How a small helical binder grips the strands and loop of a DNA-binding protein

The target is a bacterial single-stranded DNA-binding protein, which coats and protects exposed DNA strands. The binder, a minibinder of 65 residues, covers a mostly greasy patch on the target's strands, together with the start of its chain and a neighboring loop. Greasy side chains dominate the strands, a few charged ones sit among them, and the loop offers backbone as well as side chains.

Target sequence: MNLNKAMIIGNVTRDPDSRTTSGGQTVALFSVATNRAWTDPSGAKKEQVEFHSVVAWRKLAEIVSQYVKKGAKIFVEGRLQTRSWDDPSGQKKYRTEIVAENIIMLDRKPAADKVSEEAPAPQEAPAAAEPEINVEDIPF

Starting binder sequence: GPEELERERFDAEMKGRFLASVVADYKRNGLDDQARNLYEGYRDYARARPAHQKYFREFEAVYNQ

Predicted structure:
């Protein structure tokens, strides 16, 4: 048996980017930040952030586009996939992504309060900036 | 196929155990909205997926504690 499974809970770092591919499929791209906190042997509190590229397709992409916004707390489950392409200079680039198979919005309000605008939950202070990516440069 | 069925059972068990731990943490920390949203999302996912029903019910028992 082979297994390829990833599950994360974290905060969306920017509004998702939604596109239609040349084959007519809907895709949505977003990034999720996860934080780790621990106390080291000296008693100092430490934090580390990791940024995860997430790809959603078809029906899940539509849900992402409609409901997922910067700062949202989200559960993502899927599989890891590494893609490669050549950048404009001819150098080969790689990106490991979670191809989402299920998502759950964890900060949705009850329907009575759904239209209220809220500030996004504060993202934990990251140790490093999220890598920049131009969605239009990624072939699908 | 037999391999895909085995993978689905393993996936269902891992997901159920993970989400039960998460919902217990949310309840312990008073994050009632997040716990409810997790419960409803997992319930809806499991509703149409028989392999997940056993593990959803175990998760639901944790949620209702």
């Amino acid at each position: 048996m082979n297994l390829n499974k990833a599950m994360i809970i974290g905060n969306v770092t920017r509004d998702p980017d939604s596109r239609t591919t040349s084959g007519g499929q809907t895709v949505a791209l977003f990034s999720v930040a996860t934080n780790r906190a621990w106390t080291d042997p000296s008693g100092a509190k430490k934090e580390q952030v990791e940024f995860h590229s997430v790809v959603a397709w078809r029906k899940l992409a539509e849900i992402v586009s409609q409901y997922v916004k910067k700062g949202a707390k989200i559960f993502v489950e899927g599989r890891l996939q590494t893609r490669s392409w050549d950048d404009p200079s001819g150098q080969k680039k790689y990106r490991t992504e979670i191809v989402a198979e299920n998502i759950i919005m964890l900060d949705r309000k009850p329907a009575a309060d759904k239209v209220s605008e809220e500030a996004p939950a504060p993202q934990e202070a990251p140790a490093a900036a999220e890598p920049e990516i131009n969605v239009e440069d990624i072939p699908f | 196929g037999p391999e895909e069925l085995e993978r689905e059972r393993f996936d269902a068990e891992m997901k159920g155990r993970f989400l039960a731990s998460v919902v217990a943490d949310y309840k312990r920390n008073g994050l009632d909205d997040q716990a409810r949203n997790l419960y409803e999302g997992y319930r809806d996912y499991a509703r149409a997926r028989p392999a997940h029903q056993k593990y959803f019910r175990e998760f639901e028992a944790v949620y209702n504690q």

Both the structures and the outcomes below are computed, not measured: they are predictions that rest on how a model rates the interface, and whether any design really binds is unknown.

In the starting model, two binder helices do the work. On helix 1, F18, L19 and V22 lie against the target's M7, I9 and F75. Nearer the start of that helix, F10 covers the target's M1 and L3, E6 touches M1, and M14 rests on K5. K15 forms a salt bridge with the target's E77, while D11 pairs with K5 but also lies close to the like-charged E77. On helix 2, N37 hydrogen-bonds to the backbone of L106 and R108 in the target's loop, L38 packs against L106, R36 against P110, and Y45 against N102. This design is the first current lead.

What happens if two contact residues become arginine, K15R on helix 1 and Y45R on helix 2? The predicted effect is negative, and the current lead stays. R15 keeps the salt bridge with the target's E77 but now sits near the positive K5. R45 still packs on N102 and adds a hydrogen bond to the backbone of E101. The extra positive charge near K5 may be part of the cost, though the pair cannot be separated.

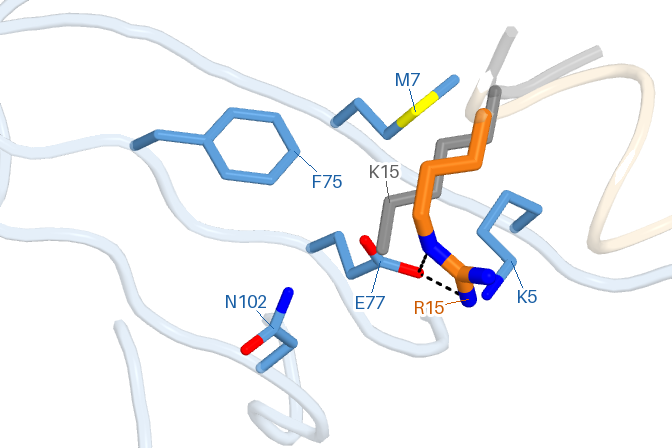
K15R on the binder, old side chain gray and new one orange, with the target's K5, M7, F75, E77 and N102 in blue. Throughout, dashed lines are the polar contacts of just the one model drawn; some don't hold up in repeat predictions, and the text doesn't count them.

Can smaller or more polar side chains serve at the same places, with M14Q on helix 1 and N37S on helix 2? The predicted effect is strongly negative, so neither substitution is kept. Q14 loses the contact with the target's K5. S37 still touches L106 but no longer hydrogen-bonds to the loop backbone, and R36 lets go of P110. Serine is shorter than asparagine, which probably leaves it less able to reach the loop.

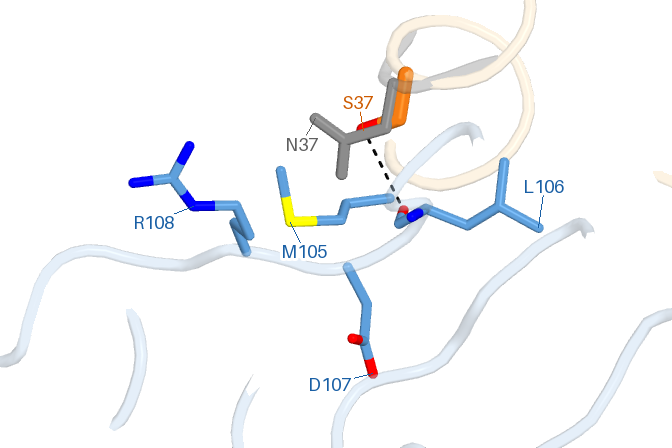
N37S on the binder, with the target's M105, L106, D107 and R108.

How does helix 1 fare with two small polar residues, E3S and K15N? Again the predicted effect is strongly negative, and the current lead is unchanged. E3 has only a slight contact with the target's M1 and N2, and S3 has none. N15 hydrogen-bonds to K5 and E77 but, being neutral, cannot form the salt bridge that K15 makes with E77. The binder also shifts, losing E6's contact with M1 and F18's with I9. Loss of the charge pair is a likely contributor.

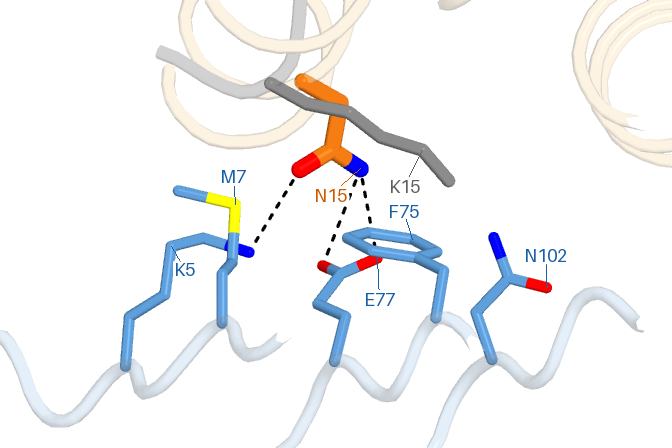
K15N on the binder, with the target's K5, M7, F75, E77 and N102.

What if D11 gives up its charge while N37 gains one, as D11S and N37D? The variant has a strongly negative predicted effect and is set aside. The model does not settle on a reliable placement, so the new contacts cannot be read. What is at stake is D11's salt bridge with the target's K5 and N37's hydrogen bonds to the loop backbone. Aspartate is close to asparagine in size, so its negative charge may be what the loop tolerates poorly.

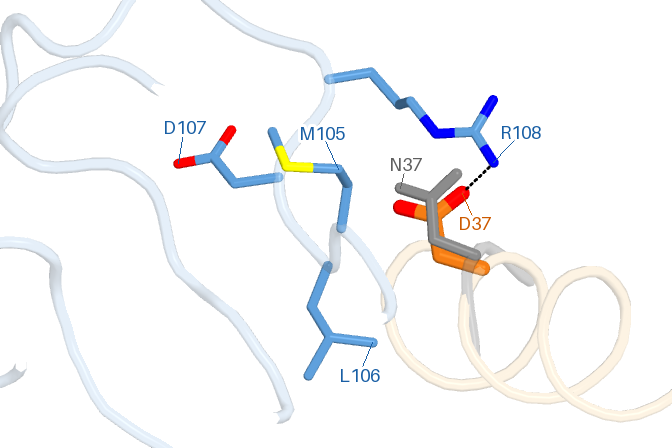
N37D on the binder, with the target's M105, L106, D107 and R108.

Does N37D behave differently beside S21R, a substitution on helix 1? It does not: the predicted effect is strongly negative here too, and the current lead remains. S21 has no steady contact with the target, whereas N37 holds the loop. The variant's placement is too uncertain to show what replaces those contacts. The repeat makes the charge at position 37 a stronger suspect, although R21 also brings a new charge.

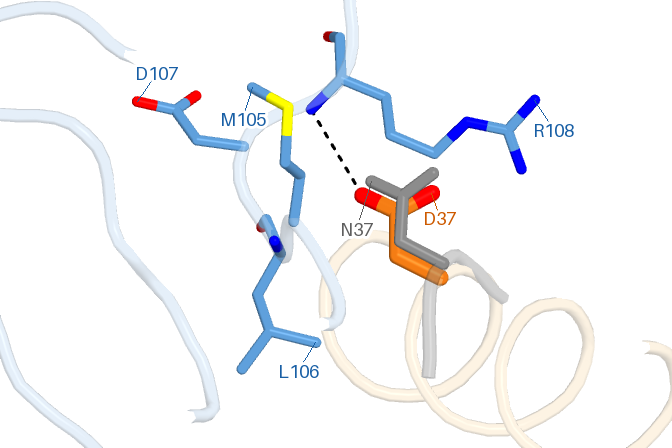
N37D on the binder, in the variant that also carries S21R, with the target's M105, L106, D107 and R108.

Can the greasy contacts be altered, with F18H on helix 1 and L38M on helix 2? The predicted effect is negative, and both original residues stay. F18 packs on the target's M7, I9 and F75, while H18 keeps only M7. M38 still rests on L106, much as L38 does. Histidine is more polar than phenylalanine, which probably suits this greasy patch less well.

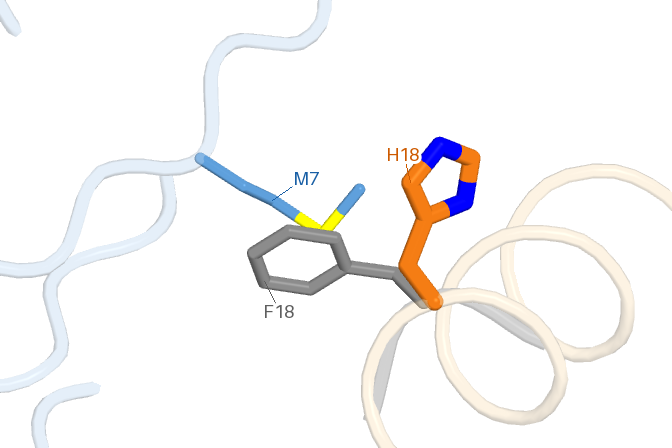
F18H, with the old binder laid onto the new pose, and the target's M7.

What about a neutral residue at position 11 and a longer acid at 37, as D11N and N37E? The predicted effect is negative by a large margin, so the current lead holds its place. With no dependable pose, the fate of D11's pairing with the target's K5 and of N37's bonds to L106 and R108 is unknown. Glutamate adds both length and negative charge where asparagine fits, and either could hurt.

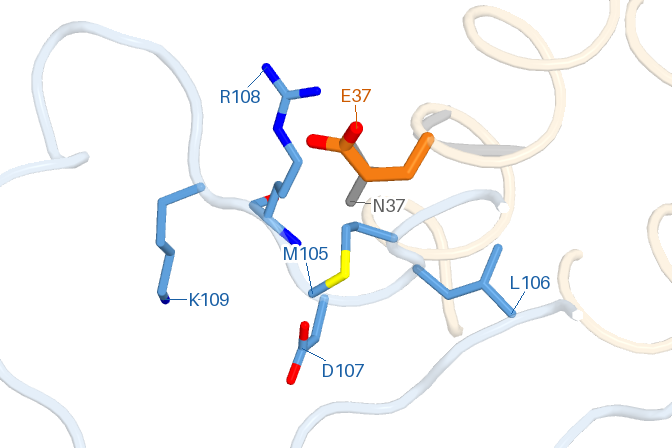
N37E, with the variant laid onto the earlier design's pose, and the target's M105, L106, D107, R108 and K109.

Would keeping the amide but lengthening the side chain work, with N37Q alongside M14E? The model expects not: the predicted effect is strongly negative, and neither substitution is adopted. Its placement of this variant is unreliable, so no new contacts can be described. Glutamine keeps asparagine's neutral polar group on a longer chain, so size may matter at 37 as well as charge. M14E, which puts an acid where methionine covers the target's K5, may also contribute.

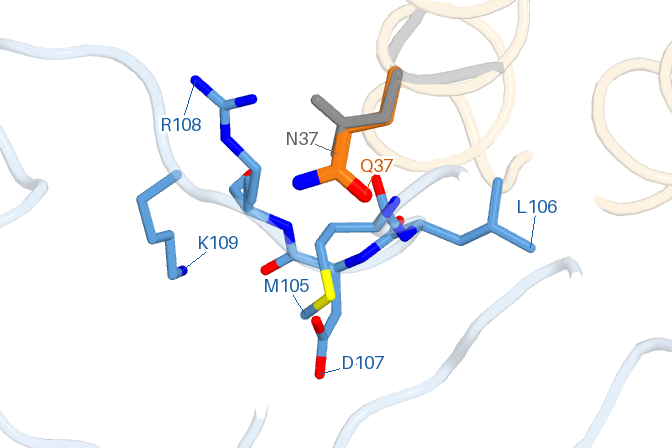
N37Q, with the variant laid onto the earlier design's pose, and the target's M105, L106, D107, R108 and K109.

How much greasy bulk can be given up, with V22A on helix 1 and L38H on helix 2? The predicted effect is strongly negative, and the current lead is kept. V22 covers the target's I9 and L38 covers L106; the variant's own contacts are not clear in the model. Alanine is smaller than valine and histidine more polar than leucine, so both probably weaken greasy packing.

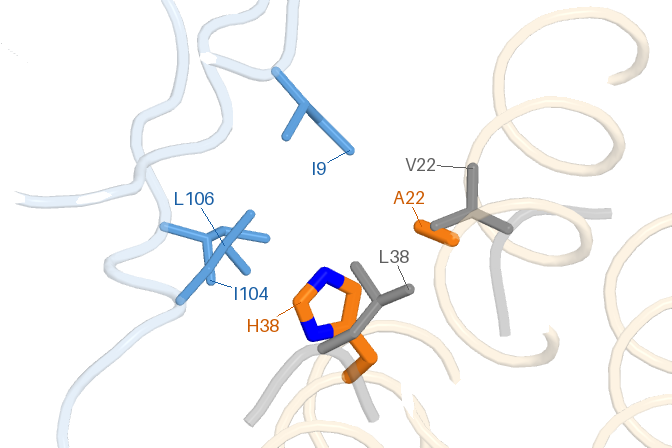
L38H and V22A on the binder, with the target's I9, I104 and L106.

What if a charge is reversed next to a greasy swap, with K15E and L19M on helix 1? This variant's predicted effect is strongly negative, and it goes no further. K15 pairs with the target's E77, and L19 packs on F75. The new arrangement cannot be trusted in detail, but E15 would bring a negative charge to a site chosen by a negative partner, and the resulting repulsion is a plausible cause. The part played by L19M remains open.

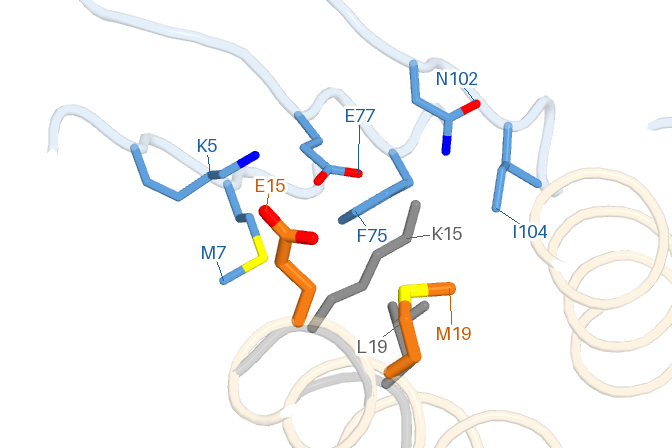
K15E and L19M, with the variant laid onto the earlier design's pose, and the target's K5, M7, F75, E77, N102 and I104.

Can large aromatic residues add grip, with E6F on helix 1 and N37W on helix 2? The predicted effect is strongly negative, leaving the current lead as it is. E6 rests on the target's M1, and N37 holds the loop backbone; no reliable pose shows what F6 and W37 do instead. Tryptophan is far bulkier than asparagine and may not fit against the loop.

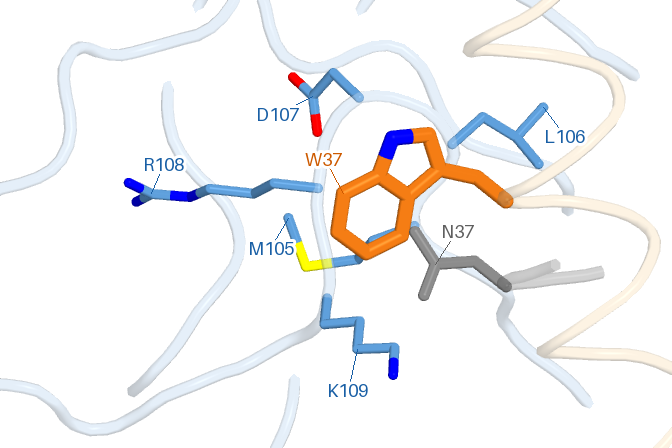
N37W on the binder, with the target's M105, L106, D107, R108 and K109.

What do F10L on helix 1 and Q34H on helix 2 bring together? The predicted effect is positive, and both substitutions carry forward into a new current lead. F10 packs on the target's M1 and L3, whereas L10 has only a light contact with M1. Q34 touches K73 and L106 lightly, while H34 packs on L106 and D107 and hydrogen-bonds to the backbone of L106. R36 also gains a hydrogen bond to the backbone of R108. The added loop contacts may help, but the pair cannot show which substitution matters more.

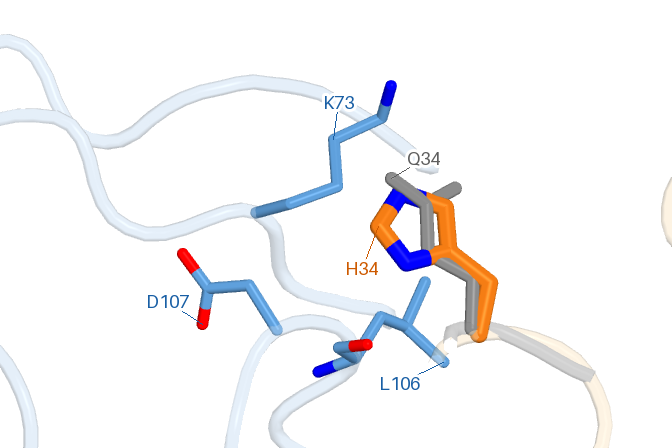
Q34H on the binder, with the target's K73, L106 and D107.

With that lead in place, how do E6D and N37R do? The predicted effect is strongly negative, and neither is carried forward. In the current lead, E6 touches the target's M1 and N37 bonds to the backbone of L106 and R108 while packing on both. The variant's pose is not dependable. Arginine is long and positive, and the loop already has R108 and K109, so crowding or repulsion may be involved.

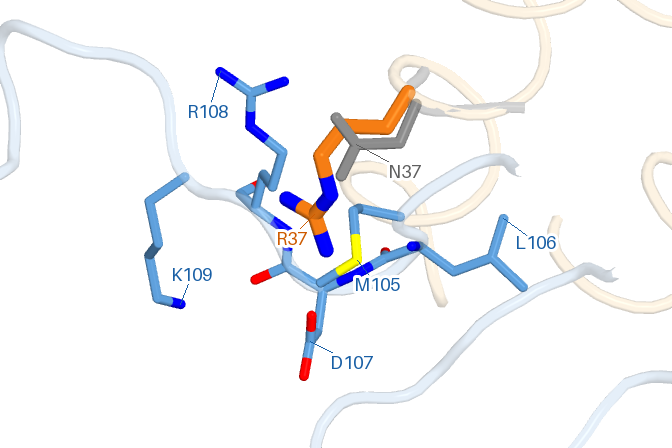
N37R, with the variant laid onto the earlier design's pose, and the target's M105, L106, D107, R108 and K109.

Does H34 earn its place, if it returns to glutamine as H34Q alongside H52N on helix 3? The predicted effect is close to neutral, so the current lead stays. Q34 loses the hydrogen bond to the backbone of the target's L106 and the contact with D107, keeping only a light touch on L106. Neither H52 nor N52 has a steady target contact. Histidine at 34 therefore seems optional in the prediction, which hints that F10L may account for some of the earlier gain.

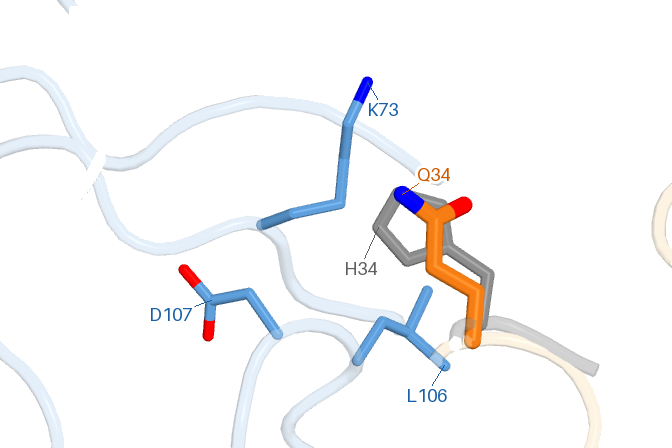
H34Q on the binder, with the target's K73, L106 and D107.

What follows from adding bulk at one point on helix 2 and removing it at another, with G41M and Y45S? The predicted effect is strongly negative, and the current lead is retained. G41 lies lightly against the target's I104, and Y45 packs on N102. The model gives no trustworthy placement for M41 or S45. Methionine may be too large for the space glycine leaves, and serine is much smaller than tyrosine; the two causes cannot be told apart.

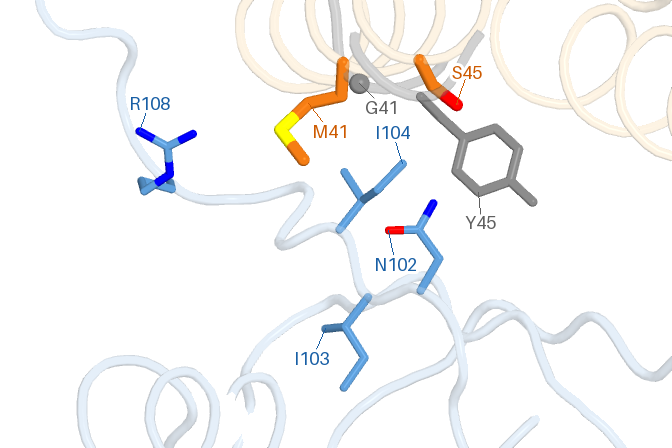
G41M and Y45S on the binder, with the target's N102, I103, I104 and R108.

Does a larger greasy residue help, with L19F on helix 1 and A48D on helix 2? Despite new contacts, the predicted effect is strongly negative, and the current lead survives. F19 reaches the target's I9 and I104 as well as F75, and Y45 gains a hydrogen bond to N102 and packing on I104. But the binder shifts: M14 leaves L3, and H34 loses its hydrogen bond to the backbone of L106 and its contact with D107. Neither A48 nor D48 has a steady target contact. The bulk of F19 may drive the shift, though the contacts alone do not prove it.

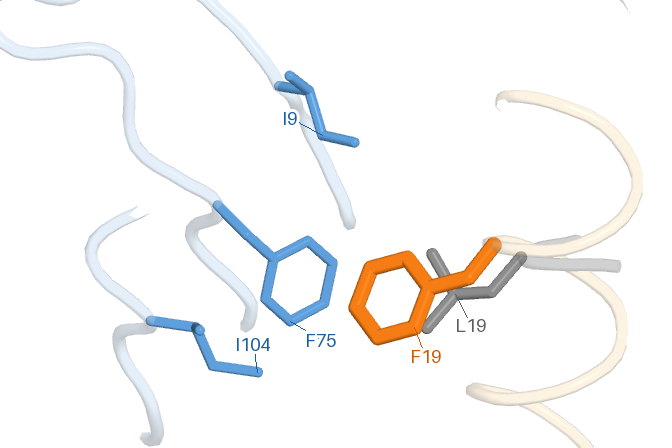
L19F on the binder, with the target's I9, F75 and I104.

What if two acids on helix 1 are removed, as E6R and D11T? The predicted effect is positive, and both substitutions join the current lead. R6 still packs on the target's M1. T11 stays against K5, giving up D11's salt bridge there but also its closeness to the like-charged E77. K15 keeps its salt bridge with E77 and now packs on M7 and F75 too. Easing the repulsion from E77 is a reasonable explanation, but E6R came along and may share the credit.

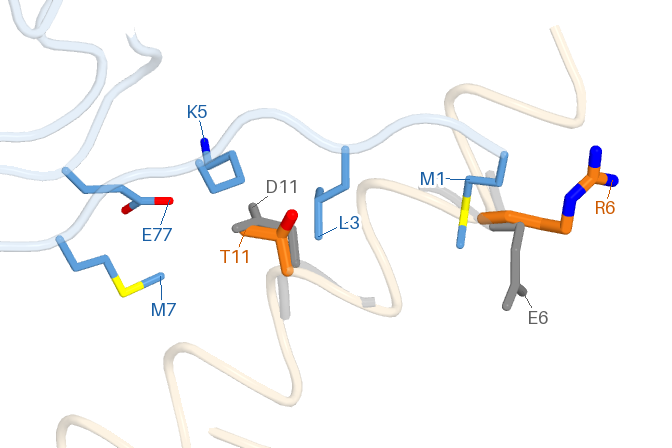
D11T and E6R on the binder, with the target's M1, L3, K5, M7 and E77.

In this new lead, can K15R and N37D find a better footing? The predicted effect is strongly negative, and the current lead does not change. R15 keeps the salt bridge with the target's E77 and the contact with F75 but loses M7. This time the pose can be read at position 37: D37 only grazes L106 and makes no hydrogen bond to the loop backbone. The binder shifts, and H34 and R36 also lose their loop hydrogen bonds, while Y45 gains contacts with N102 and I104. The negative charge of D37 again looks poorly suited to the loop.

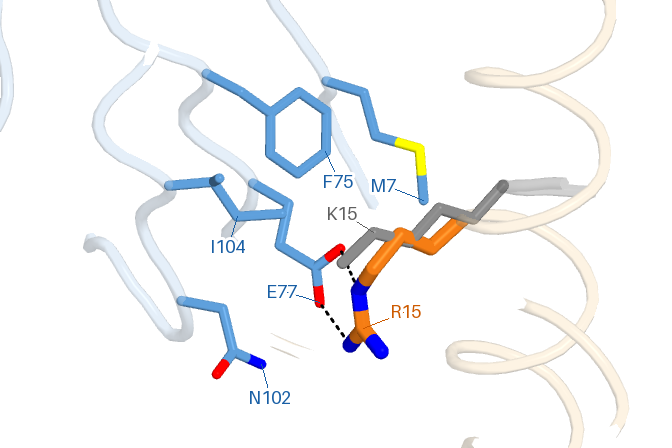
K15R on the binder, with the target's M7, F75, E77, N102 and I104.

How does the design respond to H34Q and Y45L, both on helix 2? The predicted effect is roughly nil, so neither is adopted. Q34 has only light contacts with the target's K73 and L106, and R36 loses its hydrogen bond to the backbone of R108. In exchange, L45 packs on N102, I104, P122 and E124; D44 reaches P122, and R49 forms a salt bridge with E124. The losses and gains may roughly cancel.

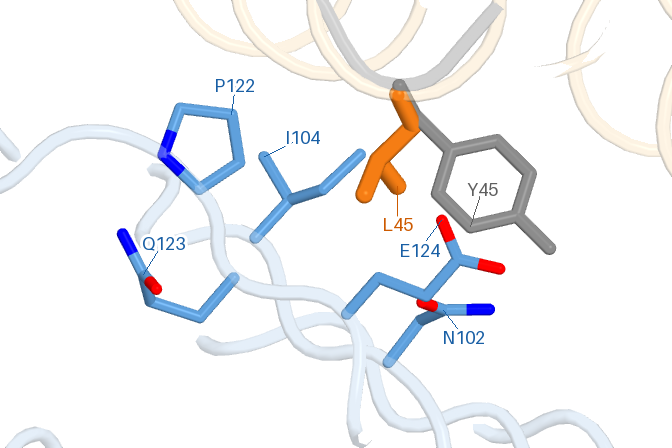
Y45L, with the old binder laid onto the new pose, and the target's N102, I104, P122, Q123 and E124.

The best design overall is therefore the lead that carries F10L, Q34H, E6R and D11T, with a large positive predicted effect relative to the start.

Final binder sequence: GPEELRRERLTAEMKGRFLASVVADYKRNGLDDHARNLYEGYRDYARARPAHQKYFREFEAVYNQ

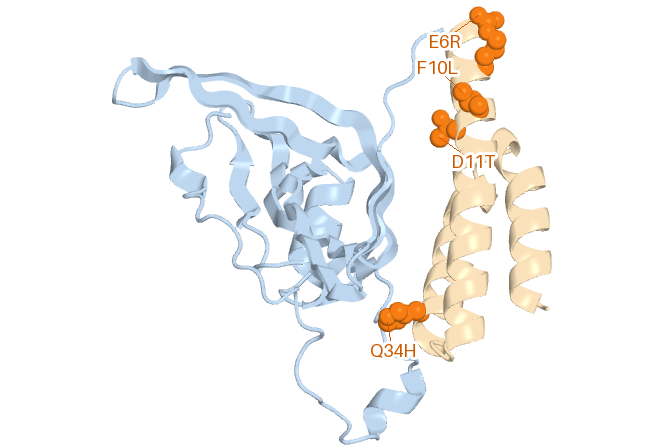
The whole final complex, with the target pale blue, the binder pale orange, and the side chains that differ from the start as orange spheres.

What does this target want from a binder? On helix 1, the predictions favor a greasy face against the target's M7, I9 and F75, carried by F18, L19 and V22. Every substitution tried at these three positions comes with a negative predicted effect, whether smaller, larger or more polar, though always beside a second change. Beside that face, position 15 favors lysine, which pairs with E77. Arginine keeps the pair yet never does better, and asparagine and glutamate fare badly in their combinations.

On helix 2, N37 is the most consistent signal. Serine, aspartate, glutamate, glutamine, tryptophan and arginine all appear in variants with strongly negative predicted effects. None was tested alone, but the pattern across many partners favors a compact, neutral, polar side chain that can hydrogen-bond to the backbone of L106 and R108. L38 should stay greasy against L106; methionine keeps that contact, but its own effect is not isolated.

Other positions look more forgiving. Position 34 accepts histidine or glutamine with little predicted difference, and position 45 may accept leucine as well as tyrosine, while serine and arginine there belong to variants that do worse. Near the start of helix 1, leucine at 10, arginine at 6 and threonine at 11 all belong to favored combinations, without proof of which matters most.

The predictions advise against placing negative charge near E77, changing N37, or judging a design by its number of contacts alone: L19F with A48D gains several and still does much worse. The most useful next comparisons would be single substitutions, especially at positions 37, 10 and 11, to separate effects that these pairs leave tangled.